User: The target is a MaoC-like domain-containing protein.

Target sequence: MDEPFGVTLEGLNVSRLFPVTAENVSDFVRLSGDDYEAHTDPDFMARSSFGRLIAHGALLVGYMSAVGTMAIRAAQARGNRDVPVSLGYDRLRFVAPVFFGDTVTASYTIKSVDEARRRSLADVAVVNQHGVTVAVAEHVMKWMNTDAKEG

Starting binder sequence: SEAEKAAQLMLEFAKIIKEFYADLKKAGFGPEDGWNKKNRKILDKGLKKLKKRLKAAADAKGMGDDIPDDEIDLVVRNQYRTQKRKAREAKAAQ

Co-folded model of the target and the binder:
Amino acid sequence: MDEPFGVTLEGLNVSRLFPVTAENVSDFVRLSGDDYEAHTDPDFMARSSFGRLIAHGALLVGYMSAVGTMAIRAAQARGNRDVPVSLGYDRLRFVAPVFFGDTVTASYTIKSVDEARRRSLADVAVVNQHGVTVAVAEHVMKWMNTDAKEG
Amino acid sequence: SEAEKAAQLMLEFAKIIKEFYADLKKAGFGPEDGWNKKNRKILDKGLKKLKKRLKAAADAKGMGDDIPDDEIDLVVRNQYRTQKRKAREAKAAQ
Repeated sequence: MDEPFGVTLEGLNVSRLFPVTAENVSDFVRLSGDDYEAHTDPDFMARSSFGRLIAHGALLVGYMSAVGTMAIRAAQARGNRDVPVSLGYDRLRFVAPVFFGDTVTASYTIKSVDEARRRSLADVAVVNQHGVTVAVAEHVMKWMNTDAKEG
Repeated sequence: SEAEKAAQLMLEFAKIIKEFYADLKKAGFGPEDGWNKKNRKILDKGLKKLKKRLKAAADAKGMGDDIPDDEIDLVVRNQYRTQKRKAREAKAAQ
């Protein structure tokens, strides 16, 4: 009758494409308050090794969060009725720049499930249009049993 | 400066990953043939080289402690998954 906790998570691998536009970065500056010159001042950046404006690393974590929600939806489609709680990202690193005009793909891949703790560990990554990995992390999700009552 | 070292490393990582793709192509990696033993062997060899080059680049900038091996492993594992996904997408389009 009841399935093991991890069955709805098994083999989950989802991804989504996100264009990185000047408007999106400007919205993130407004939303976050992070107006550092790397994201806002083209003349400043023209003198840097990057040469052009770059997106915030934190914006990419937002895309990681969005694909985490896609993974939740995929688990729900398989019958998962838990309430997921993000516990955080381990080993988060930004390893290559994302320039304005890039298109990135964020992916969320369940790596393991801890049945006793009701946790999943996922590899999360962002890759640009050239296949270059720009950010990586491991995401820890806790799946709270809500005791869904079926009639 | 330390900020310039970090920026230079990020650009170097991007370069190394682009060269990894070029090396796969030279070795005959053909994702349109699907996810097969030949493509997996070529990819595994390329990924070992990729890991070594990423680590060497970080060490050369004095940033080996800032990007430790297990985080480089995440990058490498993501490149594996990216190629697997592309191979499956190419096969499905046939």

All structures and binding effects discussed here are computed, not measured. In the first step, what does the binder replacement Q79A do?

Reply: The predicted effect is strongly negative. Q79, on binder helix 3, hydrogen-bonds to the target's T133 and the backbone of its G131. Alanine's side chain can form neither bond, which may be why the variant has no reliable modelled pose. The starting design remains the current lead.

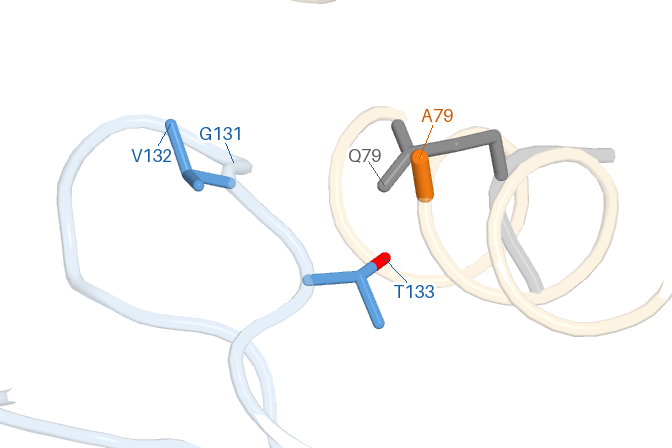
Q79A laid onto the earlier design's pose, with the old side chain gray, the new one orange, and target G131, V132 and T133 blue. The close-ups each come from a single predicted structure, whose polar contacts are dashed; the text follows the consensus of the predictions, so the two can differ.

User: What about M10Q, on helix 1?

Reply: The predicted effect is neutral, so M10 stays. Methionine rests against target F50, V95, A96 and P97. Glutamine gives up P97 but adds a hydrogen bond to the target backbone at F94, plausibly an even trade.

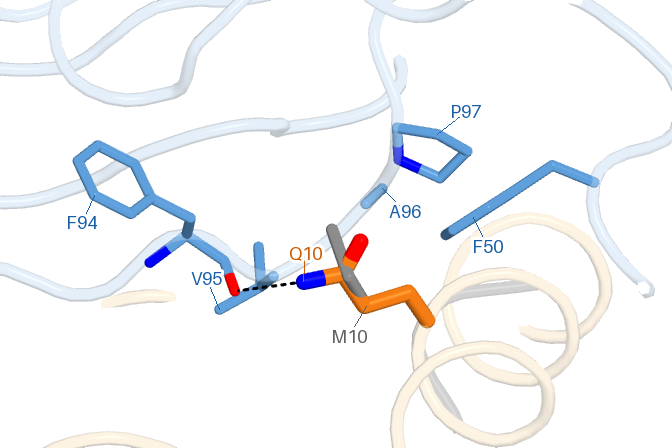
M10Q beside target F50, F94, V95, A96 and P97.

User: How does Q79H fare?

Reply: Its predicted effect is negative, and Q79 is retained. The variant cannot be placed on the target with confidence. Histidine can form hydrogen bonds, but its ring may not reproduce glutamine's reach toward target G131 and T133.

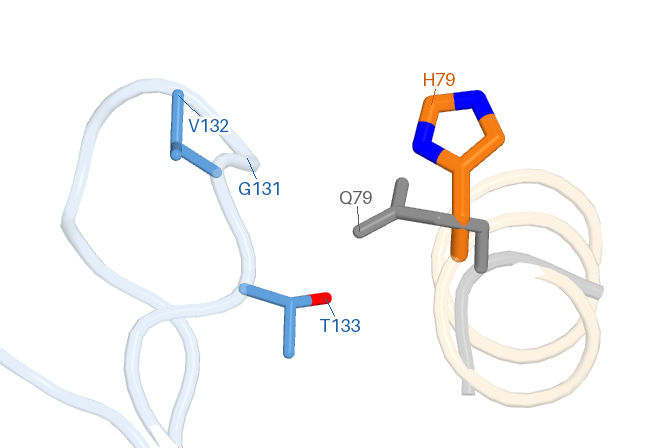
Q79H with target G131, V132 and T133.

User: What happens with F13V?

Reply: This replacement has a large negative predicted effect and is dropped. F13, on binder helix 1, lies against target V95, and with valine there is no dependable pose. The bulky ring may both fill space at the interface and support the binder's fold.

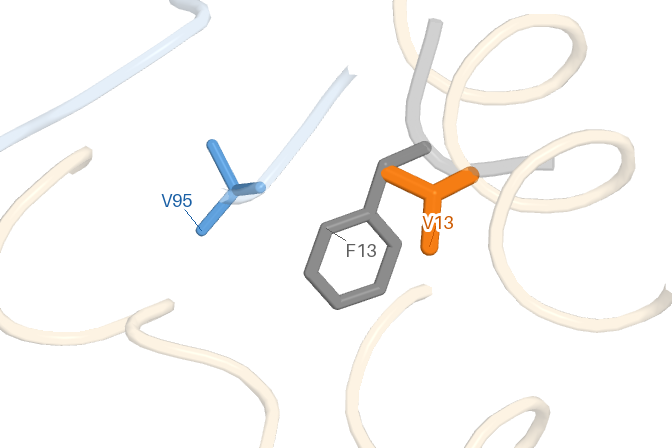
F13V laid onto the earlier design's pose, near target V95.

User: And Y21M?

Reply: The predicted effect is strongly positive, and this variant becomes the current lead. On binder helix 1, tyrosine touches target G131 and hydrogen-bonds to its backbone, while methionine keeps the contact without the bond. A slimmer, flexible side chain may fit this loop more comfortably, though the contacts alone do not explain so large a gain.

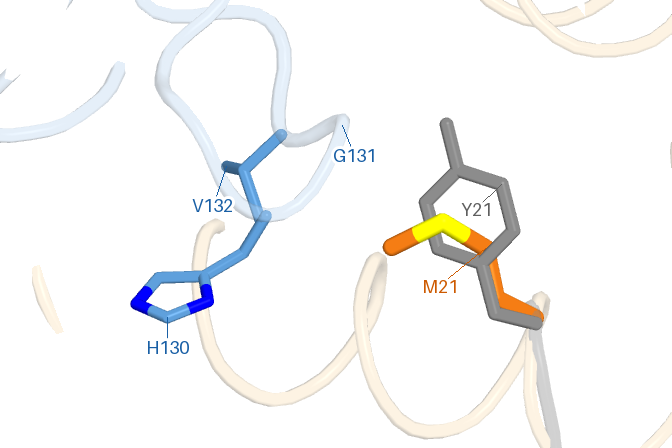
Y21M beside target H130, G131 and V132.

User: The next step is N78S. What does it do?

Reply: It has a positive predicted effect and joins M21 in the current lead. On binder helix 3, asparagine touches target A125 and T133 and hydrogen-bonds to the latter. Serine loses A125 but keeps both the contact and the bond with T133, suggesting that a smaller polar group does the job with less crowding.

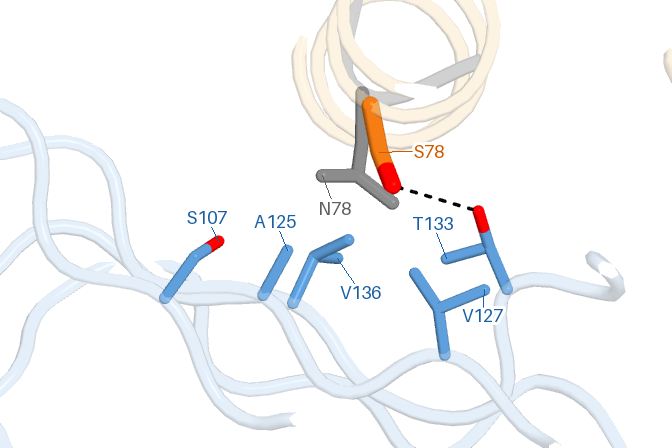
N78S with target A125, V127, T133 and V136.

User: What comes of D70W?

Reply: The predicted effect is negative, so D70 stays. This aspartate on binder helix 3 forms a salt bridge with target R91. Tryptophan lies against target R91 and R93 but cannot pair with their charge.

Elsewhere, binder E71 trades target R91 for V95, binder F13 loses target V95, and binder K18 loses target V132. The cost may reflect both the missing salt bridge and these wider shifts.

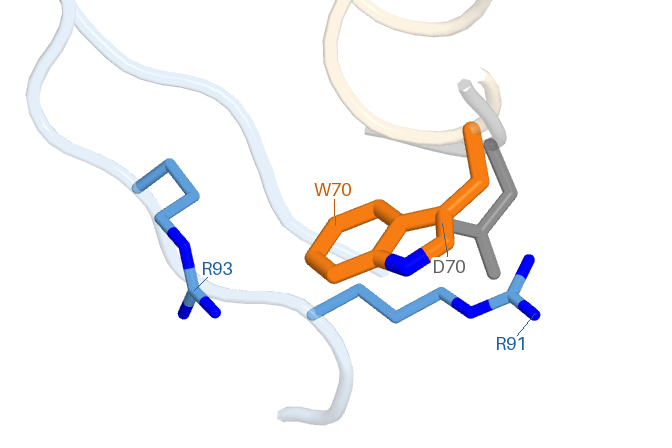
D70W beside target R91 and R93.

User: What if M10Q and I17F are made together?

Reply: For the pair, the predicted effect is negative, and neither is kept. Binder Q10 again loses target P97 and bonds to the F94 backbone. On the same helix, I17 touches target V132, while F17 also reaches target T133. Since M10Q was neutral in the starting design, suspicion falls on phenylalanine, but this step does not separate the two.

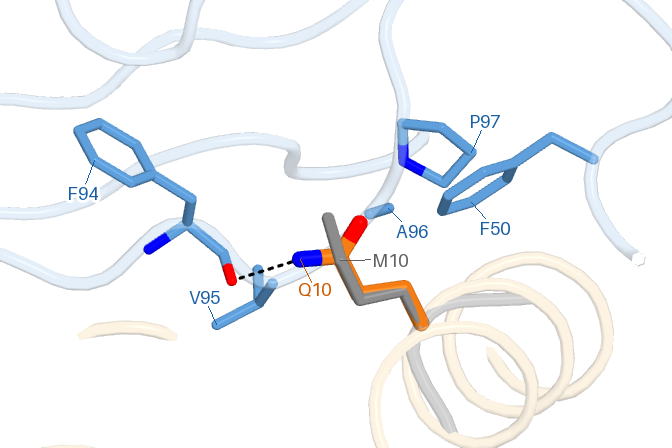
M10Q among target F50, F94, V95, A96 and P97.

User: How about E71Q, on helix 3?

Reply: The predicted effect is neutral, leaving the current lead as it is. Glutamate touches target R91 and forms a salt bridge with R93. Glutamine contacts both arginines and hydrogen-bonds to the R91 backbone, which may offset the lost charge pairing.

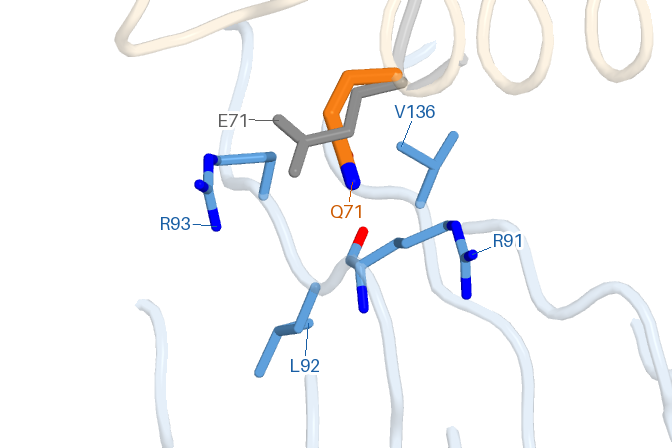
E71Q with target R91, L92, R93 and V136.

User: What does I17Q do?

Reply: Here the predicted effect is positive, and Q17 enters the current lead. Where isoleucine touches only target V132, glutamine also meets T133 and hydrogen-bonds to its backbone. Binder Q79 loses its own bond to target T133, so the new backbone bond appears to be worth more than the one given up.

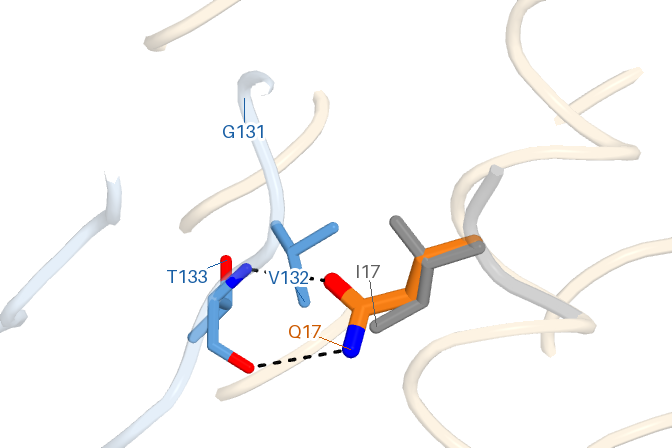
I17Q beside target G131, V132 and T133.

User: And the replacement L74F?

Reply: Its predicted effect is negative, so L74 remains. From binder helix 3, leucine sits against the target strand at V136, A137 and E138. Phenylalanine keeps these and adds target R91, while binder K18 gains target H130 and binder D70 gains a salt bridge to R91.

However, binder R77 loses its salt bridge to target E138. The larger ring may disturb that pairing at a cost the added contacts do not repay.

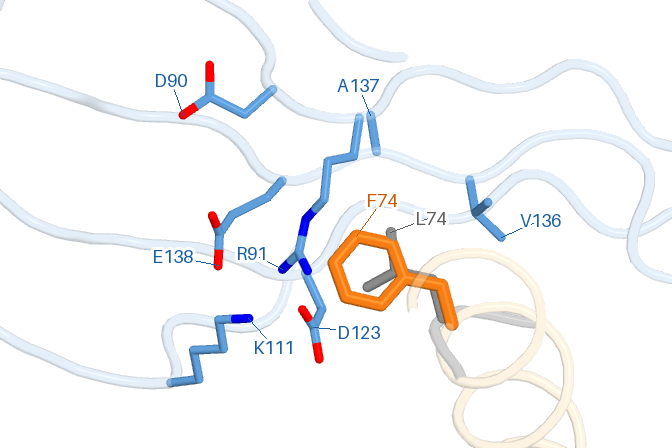
L74F with target R91, V136, A137 and E138 among the surrounding residues.

User: What follows from R88E?

Reply: The predicted effect is neutral, and the current lead is unchanged. Neither side chain makes lasting contact with the target from this spot on helix 3, which fits the indifference to a charge reversal.

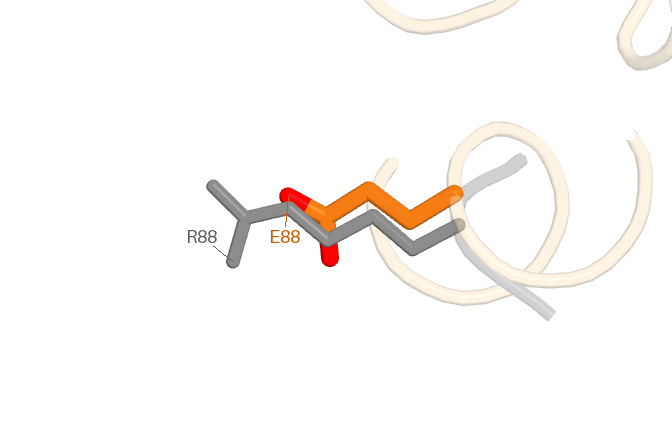
R88E, with no target residue close enough to be drawn.

User: How does Q17F turn out?

Reply: The predicted effect is negative by a wide margin, and Q17 stays. Phenylalanine still touches target V132 and T133 but cannot bond to the T133 backbone. Binder E4 also loses its bond to the target's S49 backbone, and binder S78 loses its close fit against T133.

Binder Q79 regains its bond to target T133, and binder D70 its salt bridge to target R91, evidently without making up the loss. Glutamine's advantage over both isoleucine and phenylalanine points to the backbone bond as the valuable feature.

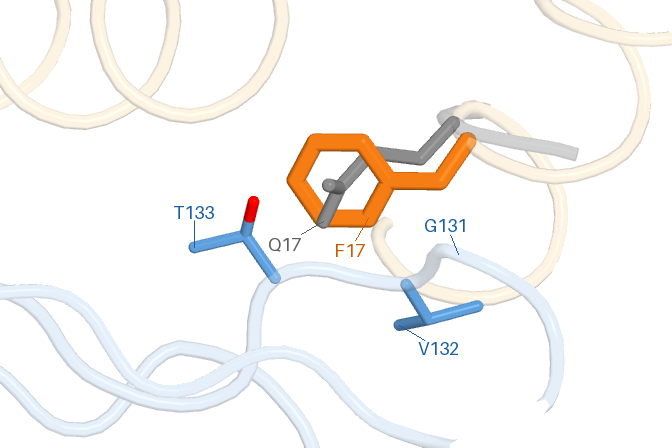
Q17F near target G131, V132 and T133.

User: What about G30I?

Reply: This step is neutral in its predicted effect and is not carried forward. Position 30 lies in a binder loop, where neither glycine nor isoleucine consistently reaches the target.

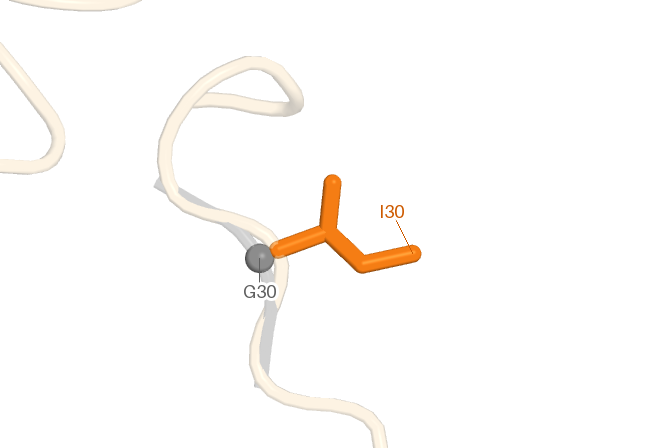
G30I, with no target residue near enough to show.

User: What happens when E71V is combined with R88E?

Reply: Together they have a positive predicted effect, and both pass into the current lead. Valine keeps glutamate's contacts with target R91 and R93 but gives up the R93 salt bridge. Nearby, the backbone of binder D66 gains a hydrogen bond to R93, binder I67 settles against that arginine, and binder D70 gains a salt bridge to R91.

Binder position 88 still has no stable target contact, and R88E alone was neutral on the same lead, so E71V is the likelier cause. Because E71Q was neutral earlier, removing the charge seems insufficient. A compact nonpolar side chain may let its neighbours engage the arginines.

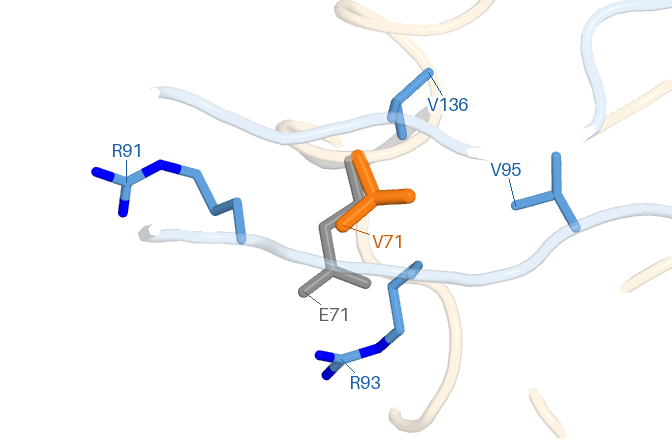
E71V with target R91, R93, V95 and V136.

User: What does L11I do on helix 1?

Reply: The predicted effect is neutral, so L11 is retained. Both isomers lean against target S49 and F50, presumably offering similar nonpolar surface. Binder R77 picks up a contact with target K111, to no evident benefit.

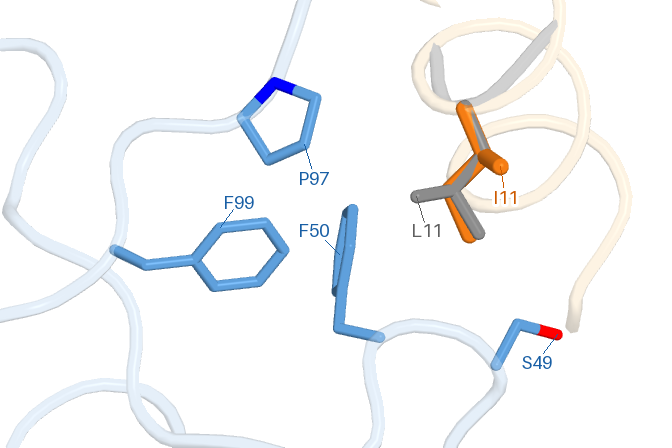
L11I near target S49, F50, P97 and F99.

User: And E4Y?

Reply: With a neutral predicted effect, it is not adopted. Glutamate, early in binder helix 1, hydrogen-bonds to the side chain and backbone of target S49, whereas tyrosine only grazes that serine. Those bonds seem to add little, perhaps because water competes for them.

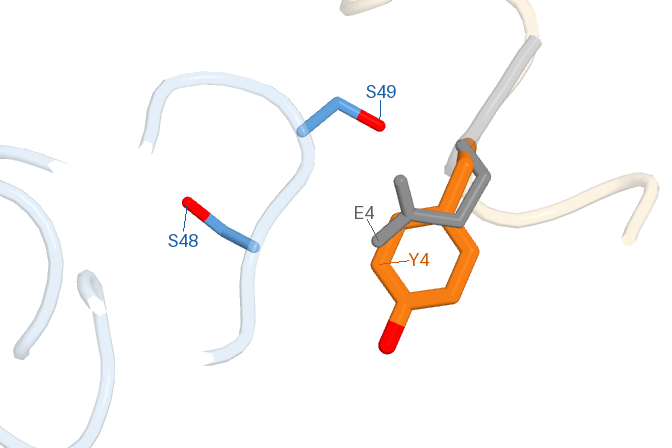
E4Y beside target S48 and S49.

User: How does K18E fare?

Reply: The predicted effect is neutral, and K18 stays. From binder helix 1, lysine touches target H130 and V132, while glutamate keeps only V132. Neither the positive charge nor the H130 contact appears essential.

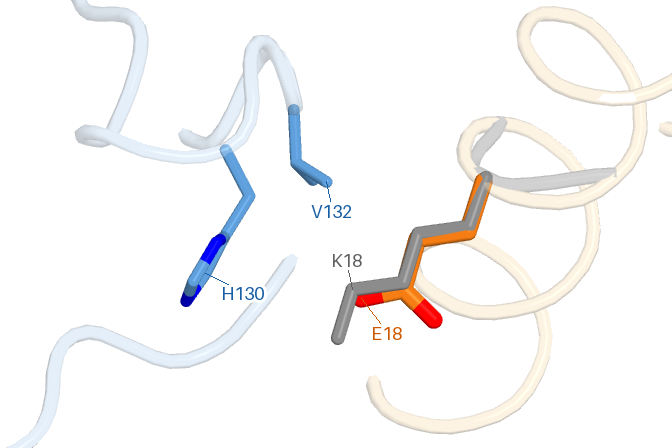
K18E with target H130 and V132.

User: Which design comes out best overall, and what does this target want from a binder?

Reply: The best is the current lead, carrying I17Q, Y21M, E71V, N78S and R88E. Relative to the start, the combined predicted effect is strongly positive, and the interface is modelled with confidence.

Final binder sequence: SEAEKAAQLMLEFAKIQKEFMADLKKAGFGPEDGWNKKNRKILDKGLKKLKKRLKAAADAKGMGDDIPDDVIDLVVRSQYRTQKRKAEEAKAAQ

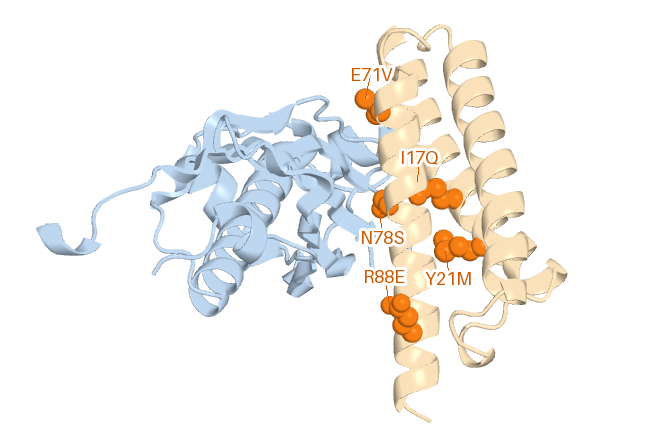
The whole final complex, with the target pale blue, the binder pale orange, and side chains that differ from the start as orange spheres.

The predictions favor a close fit around target G131 to T133. That means glutamines at binder positions 17 and 79 to bond with the target backbone, a flexible methionine at 21, and a small polar serine at 78. They also favor keeping binder F13 against target V95 and binder L74 against target V136 to E138.

At target R91 and R93, the preferred arrangement is an acidic binder D70 beside, most likely, a compact nonpolar residue at 71. Binder V75 adds nonpolar contact, and binder R77 and R81 form salt bridges with the target's acidic D123 and E138 patch, though no replacement tests them. Binder positions 4, 10, 11, 18, 30 and 88 tolerate the single replacements tried.

The predictions disfavor shrinking binder F13, exchanging Q79 for alanine or histidine, and placing bulky aromatic rings at 17, 70 or 74, even where a ring touches more of the target.